The target is a glutaredoxin domain-containing protein from Bacillaceae: MSTSIIVYTQQSCSHCHRQMEWMNKKHIPFEERDISNEDCRNEFLDLEGKGTPLTLLKSKNTNEIITGFNEKMLAKRLLLD

The starting antibody Fv, with heavy and light chains each numbered sequentially: VH: EVQLVESGGALVQPGRSLRLSCAASGFEFKFEDMHWVRQAPGKGLEWVSGISYNGDSTGYADSVKGRFTISRDNAKNSLYLQVNSLRAEDTALYYCVKMIDPNEYPNEEYKDYAYWGQGTLVTVSS VL: DIVMTQFPLSLPVTPGEPASISCRSSQSLLDFFGRNLLDWYLQKPGQSPQLLIYLASNRASGVPDRFSGSGSGTDFTLKISRVEAEDVGVYYCMQSFQYLTFGQGTRLEIK

The predicted pose of the binder on its target:
């Protein structure tokens, strides 16, 4: 199974909106989890999140966290080359 | 460089209406929440209204609820404030403001700092 | 609504001396990230406000290191280690926890 991608967001978060627009343009599927929802917020805090966006890359036996909208790192991890 | 340029302030009689405008440049306006803050002559700063980046959420100070309407046009990089039923206590310099977003990870490449225009003066006098 | 109270409201200072401005909020400004949603602004005579300190203690770009912010929860302090003539103006604290609210302002003057 390929990597699944979760993006933790909040409504007042300009970089969240930039990242999601970028991912949509690149046809990278992801699940948005808005931390205004209590369950999503608890997941986010369990990941020791300190701000948004926070991107969780879930592979078979590994999880990787990317903090903030880091376009270079996202491209490196998600778009090959 | 970031610029916020307000316009539309005037001297008007009580009960009249004005439309204030703010032209934004130097940052990606469509991704940023925006605010109006006013300052009466010789007085402190007062938040008036805020609008989310996409326009779906707005907020107003109690002193202006029902009389003022904030809006934005992201295609024109413009913020607006419709100010109706003006009163003497609405006399102020009105600033267009971009604030920092305190809950996001910062990124200097996207001009994350706070920015204020020079303001546009509304005077309400009989 | 969150009420922001500054003290003192007027602050005459001899050049070269330190200055300290207090800001108290009616409720905690600490968010669930552990950040204090409190900023400090300076409005110099005839100018728009400019950001000095954000999130209680971070200096904005270009702000001299003689300015420092501290505090947490409900009590915050802005300090100027050595006041210079260019520091004259009105200092405002602002909360962004629930909408926005400014303190009344502290007018710093050279005596």
């Amino acid at each position: 199974m390929s990597t699944s991608i979760i993006v933790y967001t909040q409504q007042s978060c300009s970089h969240c909106h930039r990242q999601m627009e970028w991912m949509n343009k690149k046809h990278i599927p992801f699940e948005e989890r808005d931390i205004s929802n209590e369950d999503c917020r608890n997941e986010f805090l369990d990941l020791e999140g300190k701000g948004t966006p926070l991107t969780l890359l879930k592979s078979k036996n590994t999880n990787e966290i990317i903090t903030g909208f880091n376009e270079k790192m996202l491209a490196k991890r998600l778009l090959l080359d | 460089e970031v610029q916020l340029v307000e316009s539309g302030g005037a001297l008007v009689q009580p009960g009249r209406s004005l439309r204030l405008s703010c032209a934004a440049s130097g940052f990606e306006f469509k991704f940023e929440d925006m605010h109006w803050v006013r300052q009466a002559p010789g007085k402190g700063l007062e938040w008036v209204s805020g609008i989310s980046y996409n326009g779906d959420s707005t907020g107003y100070a109690d002193s202006v609820k029902g009389r003022f309407t904030i809006s934005r046009d992201n295609a024109k990089n413009s913020l607006y404030l419709q100010v109706n039923s003006l009163r003497a206590e609405d006399t102020a310099l009105y600033y267009c403001v971009k604030m920092i977003d305190p809950n996001e990870y910062p990124n200097e490449e996207y001009k994350d700092y706070a920015y204020w225009g020079q303001g546009t003066l509304v005077t309400v006098s009989s | 609504d969150i009420v922001m109270t500054q003290f003192p409201l007027s602050l005459p200072v001899t050049p070269g001396e330190p200055a300290s401005i207090s800001c108290r909020s009616s409720q905690s400004l600490l968010d669930f990230f552990g950040r204090n949603l409190l900023d400090w602004y300076l409005q110099k005579p005839g100018q728009s406000p400019q950001l000095l300190i954000y999130l209680a203690s971070n200096r904005a770009s270009g702000v001299p290191d003689r300015f420092s912010g501290s505090g947490s929860g409900t009590d915050f302090t802005l300090k100027i280690s050595r006041v210079e003539a260019e520091d004259v103006g009105v200092y405002y604290c602002m909360q962004s926890f629930q909408y926005l609210t400014f303190g009344q302002g502290t007018r710093l003057e050279i005596k």

Nothing here rests on binding measurements; every structure and outcome is a prediction.

## Round 1

Heavy S57T, heavy D101N and light F33L together outperform the starting design in silico. Light L33 keeps the phenylalanine's hydrophobic contact with target I35 and F44 but lets go of K50. In CDR-H3, heavy D101 hydrogen-bonds to the target's C13 backbone, whereas neutral N101 only grazes S12 and S14. Neither side chain at heavy 57 makes steady contact. These contacts do not explain the gain, and all three mutations pass into the template, the design on which the next round builds.

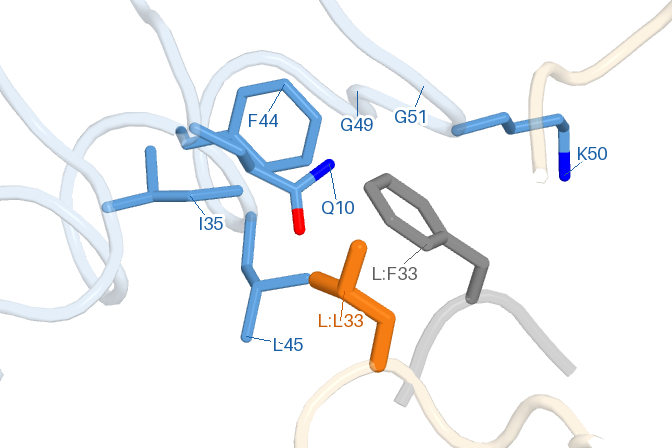
Light F33L near target I35, F44 and K50, with the old side chain gray, the new one orange and target residues blue. Dashes in these pictures mark polar contacts in a single prediction; a bond that most other predictions lack is treated as absent in the text.

## Round 2

With heavy F31W and E104I, the design underperforms the template in silico by a wide margin. In CDR-H1, F31 lies against the target helix at H17, R18 and E21, while the larger tryptophan meets S14 and H17. The neighboring salt bridges, heavy K30 to target E21 and heavy E32 to target R18, disappear. Heavy I104 gains contact with target H15, but the disturbed helix contacts may outweigh that.

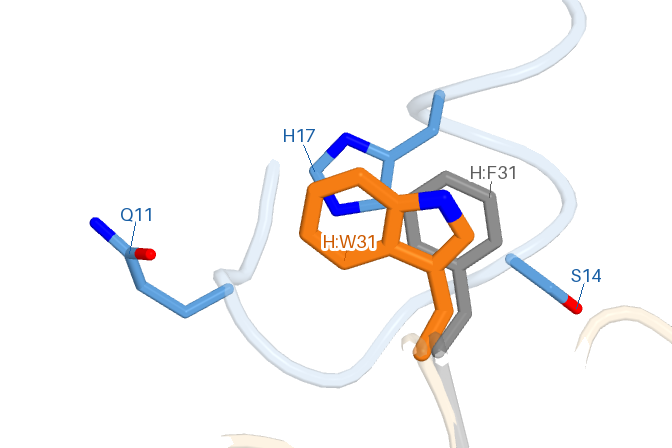
Heavy F31W near target S14 and H17, with the old binder laid onto the new pose.

## Round 3

Light F32G performs about level with the template in silico and is not kept. Glycine gives up the CDR-L1 ring's contact with target I35 and R41 and merely brushes L45. Light L33 picks up R41, which may compensate.

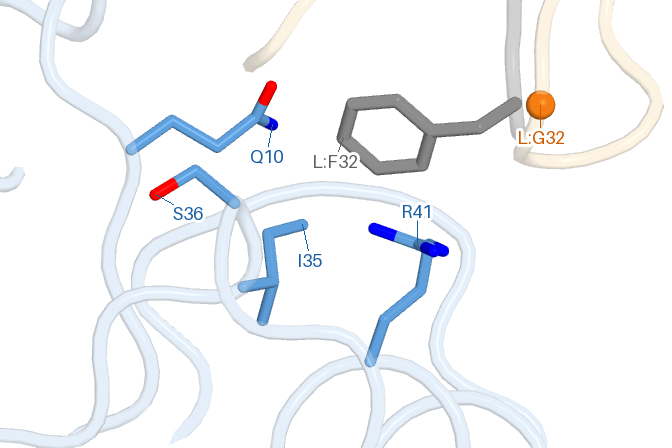
Light F32G near target I35 and R41.

## Round 4

On its own, heavy E104M outperforms the template in silico and is carried forward. The glutamate starts out hydrogen-bonded to target S14 and H15, but in the template it only skims G51. Methionine settles against target C13, S14 and H15, and heavy Y105 regains a backbone hydrogen bond with target T52, although heavy D112 loses H15. A flexible, nonpolar chain probably fills this spot better than a charge left without a partner.

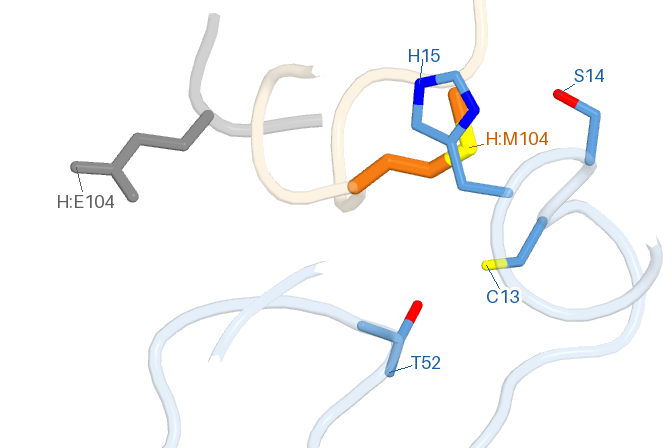
Heavy E104M at target C13, S14 and H15, with the old binder laid onto the new pose.

## Round 5

Combining heavy K30Y, Y53Q and Y110T gives a design that badly underperforms in silico. In the template, K30 pairs with target E21, Y53 in CDR-H2 rests on H17, and Y110 in CDR-H3 leans on R18 while its backbone hydrogen-bonds to H15. The variant cannot be placed reliably, so its contacts are unknown. Removing a charge and two rings from one helix is plausibly too much.

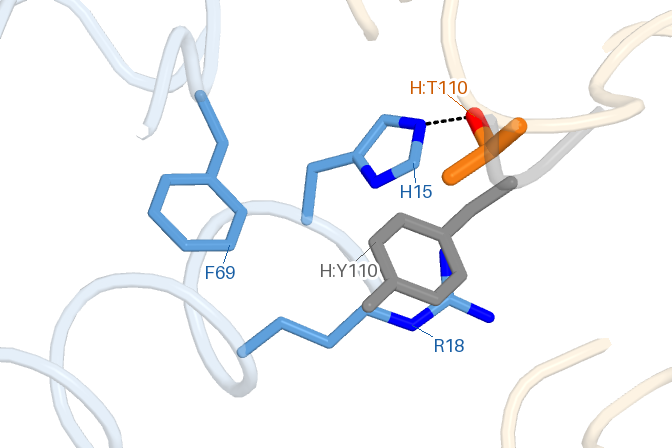
Heavy Y110T near target H15, R18 and F69.

## Round 6

Heavy D33E, heavy S52K and light F32E jointly underperform the template in silico, and by a lot. Light E32 forms a salt bridge with target R41 but abandons I35 and F44. Heavy E33 loses the aspartate's hydrogen bond to target S12, and heavy K52, like the serine, hardly reaches Q11. Heavy M104 also comes away from target C13 and S14, so the new salt bridge arrives amid several losses.

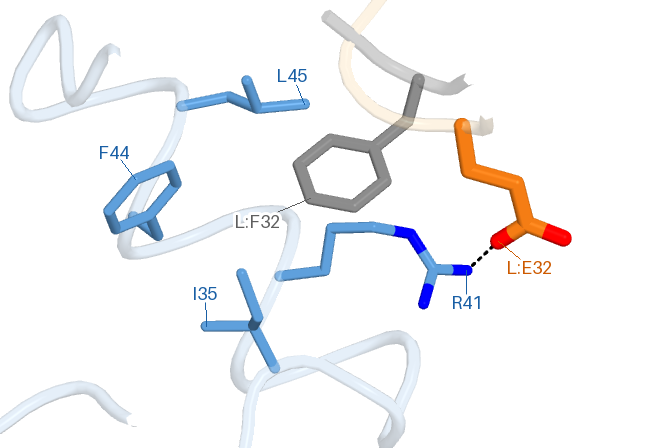
Light F32E near target I35, R41, F44 and L45.

## Round 7

Heavy E28D and light L100I are chemically conservative, yet the pair markedly underperforms in silico. The shorter heavy D28 still forms the salt bridge with target R18, and light 100 in CDR-L3 has no steady contact either way. Elsewhere, heavy Y105 loses its hydrogen bond to target G51, and the contacts around target H15 reshuffle. An indirect shift of CDR-H3 is possible, but the mutated sites offer no clear explanation.

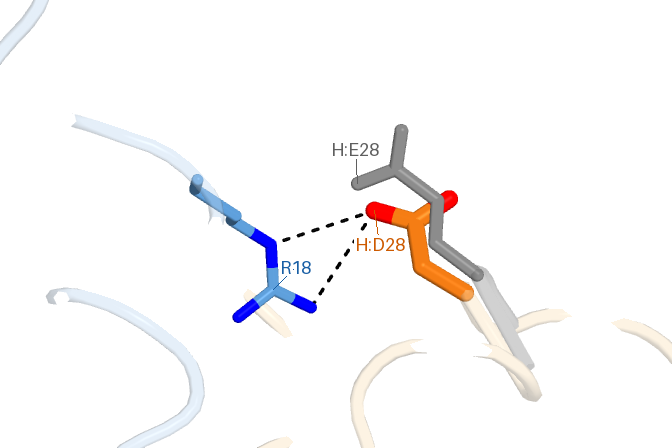
Heavy E28D beside target R18.

## Round 8

A design carrying heavy N103F and light L37T outperforms the template in silico and replaces it. Heavy F103 retains the backbone-to-backbone hydrogen bond with target T52 and trades a backbone hydrogen bond to Q10 for packing against that residue. Light 37 makes no steady contact before or after. At target S12, heavy N101 gains a hydrogen bond as heavy D33 loses one. The ring's added surface may help, but its effect cannot be separated from that of light L37T.

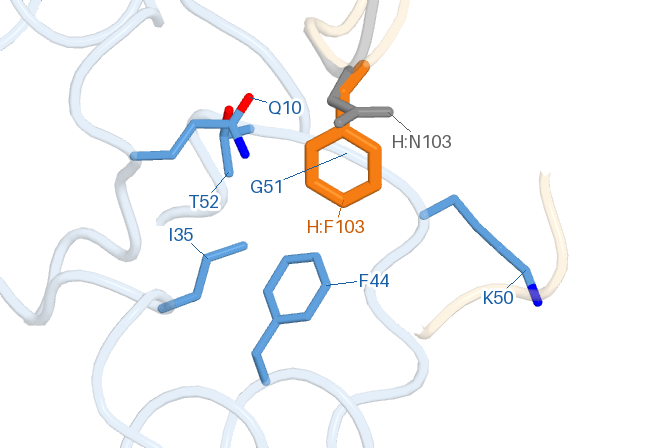
Heavy N103F among target Q10, I35, F44 and T52.

## Round 9

Heavy F31Q with Y53N underperforms sharply in silico. The template's F31 covers target S14, H17, R18 and E21, and Y53 also lies on H17. With both rings replaced by amides, no trustworthy pose emerges. This helix face probably needs broad side chains to cover it.

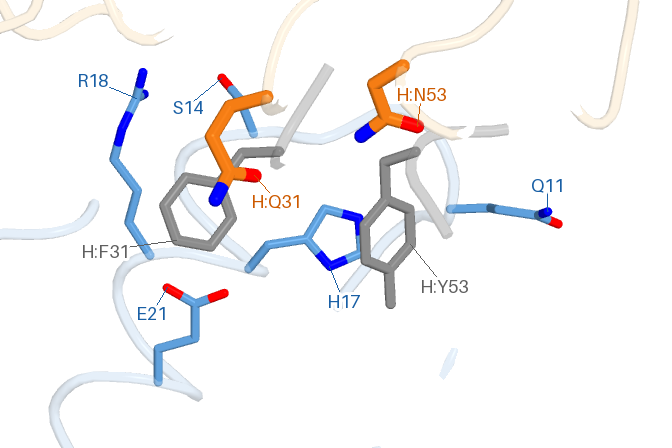
Heavy F31Q and Y53N near target H17, R18 and E21.

## Round 10

When heavy K30D, heavy Y53S and light R35V go in, the design heavily underperforms in silico. Reversing the charge at heavy 30 removes the salt bridge to target E21. Heavy S53 leaves target H17 and hydrogen-bonds to Q11 and S12 instead, while light V35 cannot reproduce the arginine's hydrogen bond to the K50 backbone. Heavy E32 also loses target R18. The new hydrogen bonds seem a poor exchange for the weakened hold on the helix.

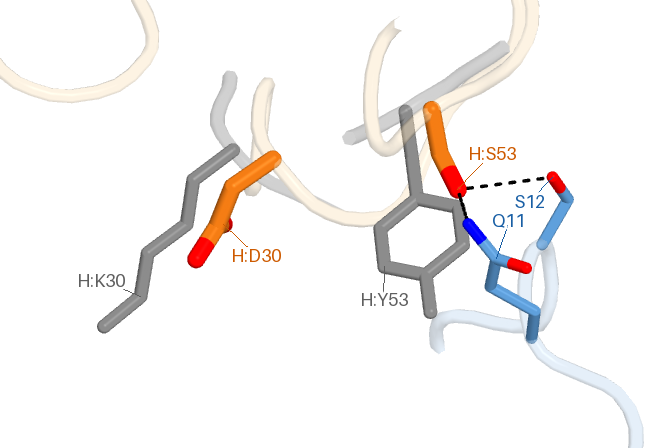
Heavy Y53S and K30D with target Q11 and S12, the old binder laid onto the new pose.

## Round 11

Heavy D33E, heavy E109N and light F32G roughly match the template in silico, so it stays unchanged. Heavy N109 removes a negative charge near target E71, while heavy E33 loosens the contact with S12. Light G32 again sheds the ring's packing, and light L33 moves from target K50 to I35 and R41. Small effects may cancel. Since heavy D33E is tolerated here, the other mutations of round 6 become the likelier causes of that drop.

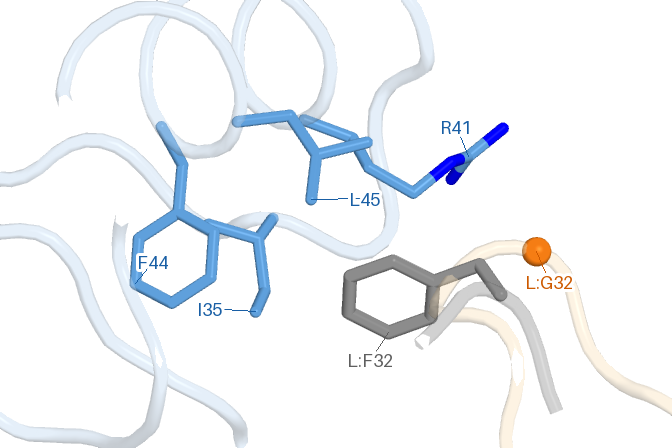
Light F32G near target I35, R41, F44 and L45.

## Round 12

The single mutation heavy F103E strongly underperforms the template in silico. Glutamate leaves target Q10 for H15 and loses the backbone hydrogen bond with T52 that both asparagine and phenylalanine make. Heavy M104 slips off target C13 too. A negative charge here appears to displace this part of CDR-H3, whereas both neutral residues keep it seated.

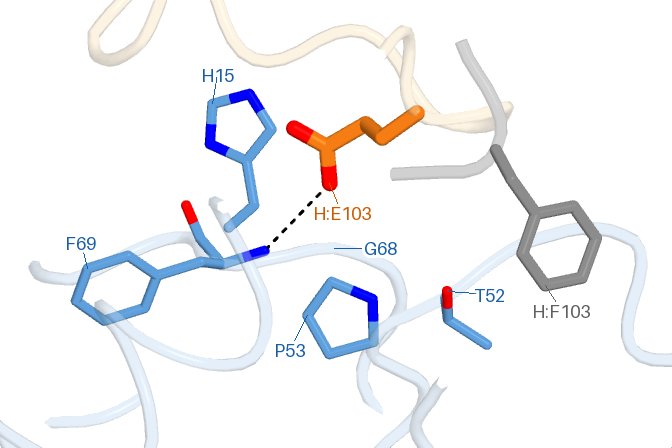
Heavy F103E near target H15, T52 and F69, with the old binder laid onto the new pose.

## Round 13

Light L33M comes out about even with the template in silico and is not adopted. Methionine keeps the leucine's contact with target K50 and adds L45. Either nonpolar chain seems adequate here.

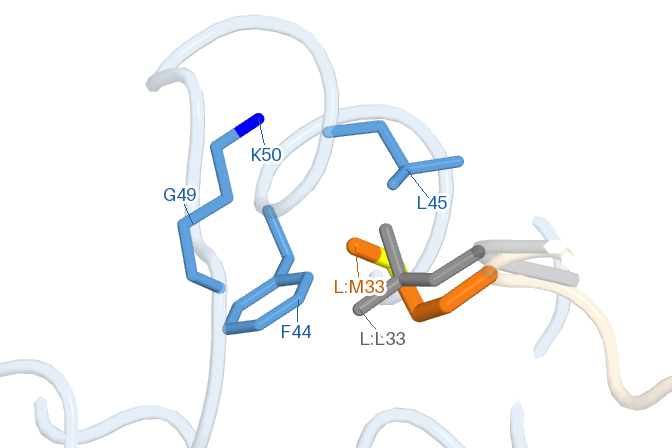
Light L33M near target L45 and K50.

## Round 14

Together, heavy F31D, E32Q and Y105W severely underperform in silico. They put a charge in place of the ring on the target helix and neutralize E32, which hydrogen-bonds to target S14 and pairs with R18. They also enlarge Y105, which nestles among target K50, G51, T52, L54, T67 and G68 and hydrogen-bonds to the K50 and G51 backbone. Tryptophan lacks its hydroxyl and may not fit, but the pose is too uncertain to locate the damage.

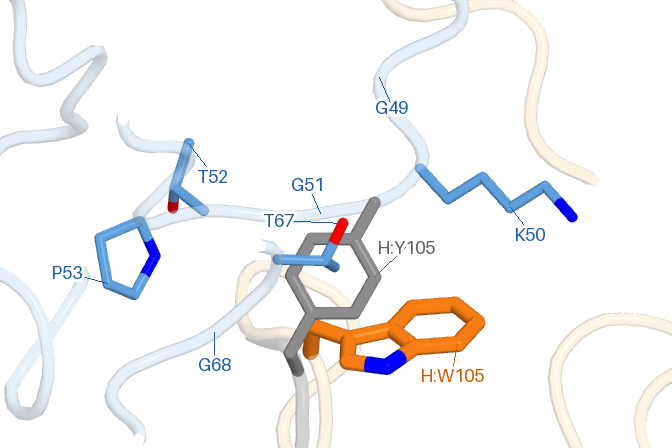
Heavy Y105W near target K50, G51, T52, T67 and G68.

## Round 15

Heavy F31V plus T57L underperforms the template in silico, though not drastically. Valine keeps target S14, H17 and R18 but no longer reaches E21, and heavy E28 now sits close to that like charge. Heavy L57 still touches target Q11 but cannot make the hydrogen bond that threonine has formed in the template. Either loss could contribute.

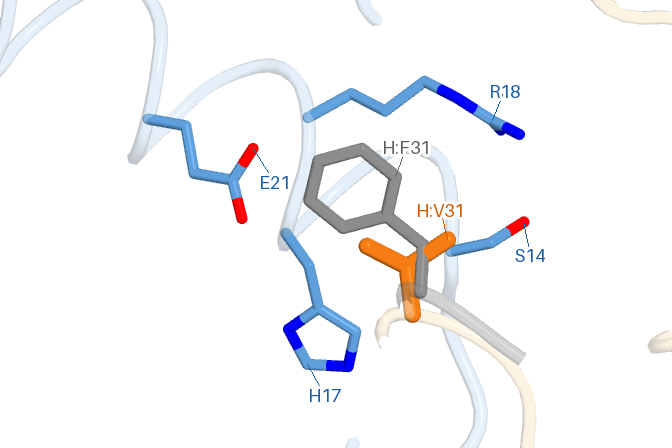
Heavy F31V against target S14, H17, R18 and E21.

## What the target wants

The best design comes from round 8 and carries heavy S57T, D101N, N103F and E104M with light F33L and L37T. It far outperforms the starting design in silico, and its interface is predicted with confidence.

Its sequence: VH: EVQLVESGGALVQPGRSLRLSCAASGFEFKFEDMHWVRQAPGKGLEWVSGISYNGDTTGYADSVKGRFTISRDNAKNSLYLQVNSLRAEDTALYYCVKMINPFMYPNEEYKDYAYWGQGTLVTVSS VL: DIVMTQFPLSLPVTPGEPASISCRSSQSLLDFLGRNTLDWYLQKPGQSPQLLIYLASNRASGVPDRFSGSGSGTDFTLKISRVEAEDVGVYYCMQSFQYLTFGQGTRLEIK

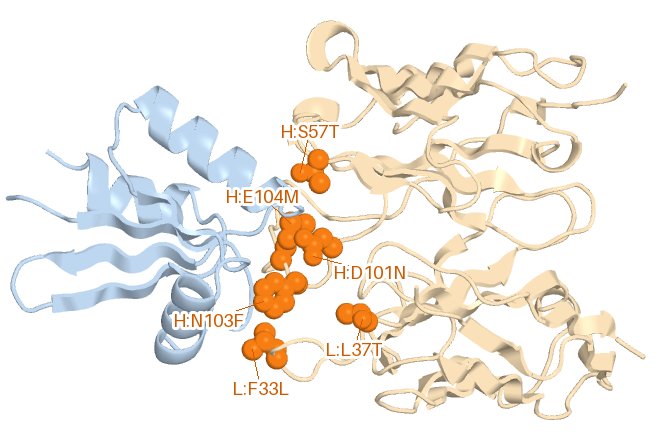
The whole final complex, with the target pale blue, the binder pale orange and side chains that differ from the start as orange spheres.

Along the target helix bearing H17, R18 and E21, the predictions favor aromatic cover with complementary charges beside it: heavy F31, Y53 and Y110 supply the rings, heavy E28 and E32 pair with R18, and heavy K30 pairs with E21. Every variant that changes heavy 31 or 53 does worse, although always with other mutations present.

In CDR-H3, they favor a flexible, nonpolar methionine at heavy 104 against target C13 to H15, and a neutral residue at heavy 103 whose backbone pairs with T52. Both points have support from single mutations. The best design also keeps heavy Y105 against the target's K50 to T52 loop, light R35 bonded to the K50 backbone, and small polar heavy T57 and N101 at Q11 and S12, though none is tested alone.

The light-chain edge is more forgiving, accepting phenylalanine or glycine at 32 and leucine or methionine at 33. The predictions disfavor glutamate at heavy 103 and combinations that strip rings and salt bridges from the helix, even when new polar contacts appear elsewhere.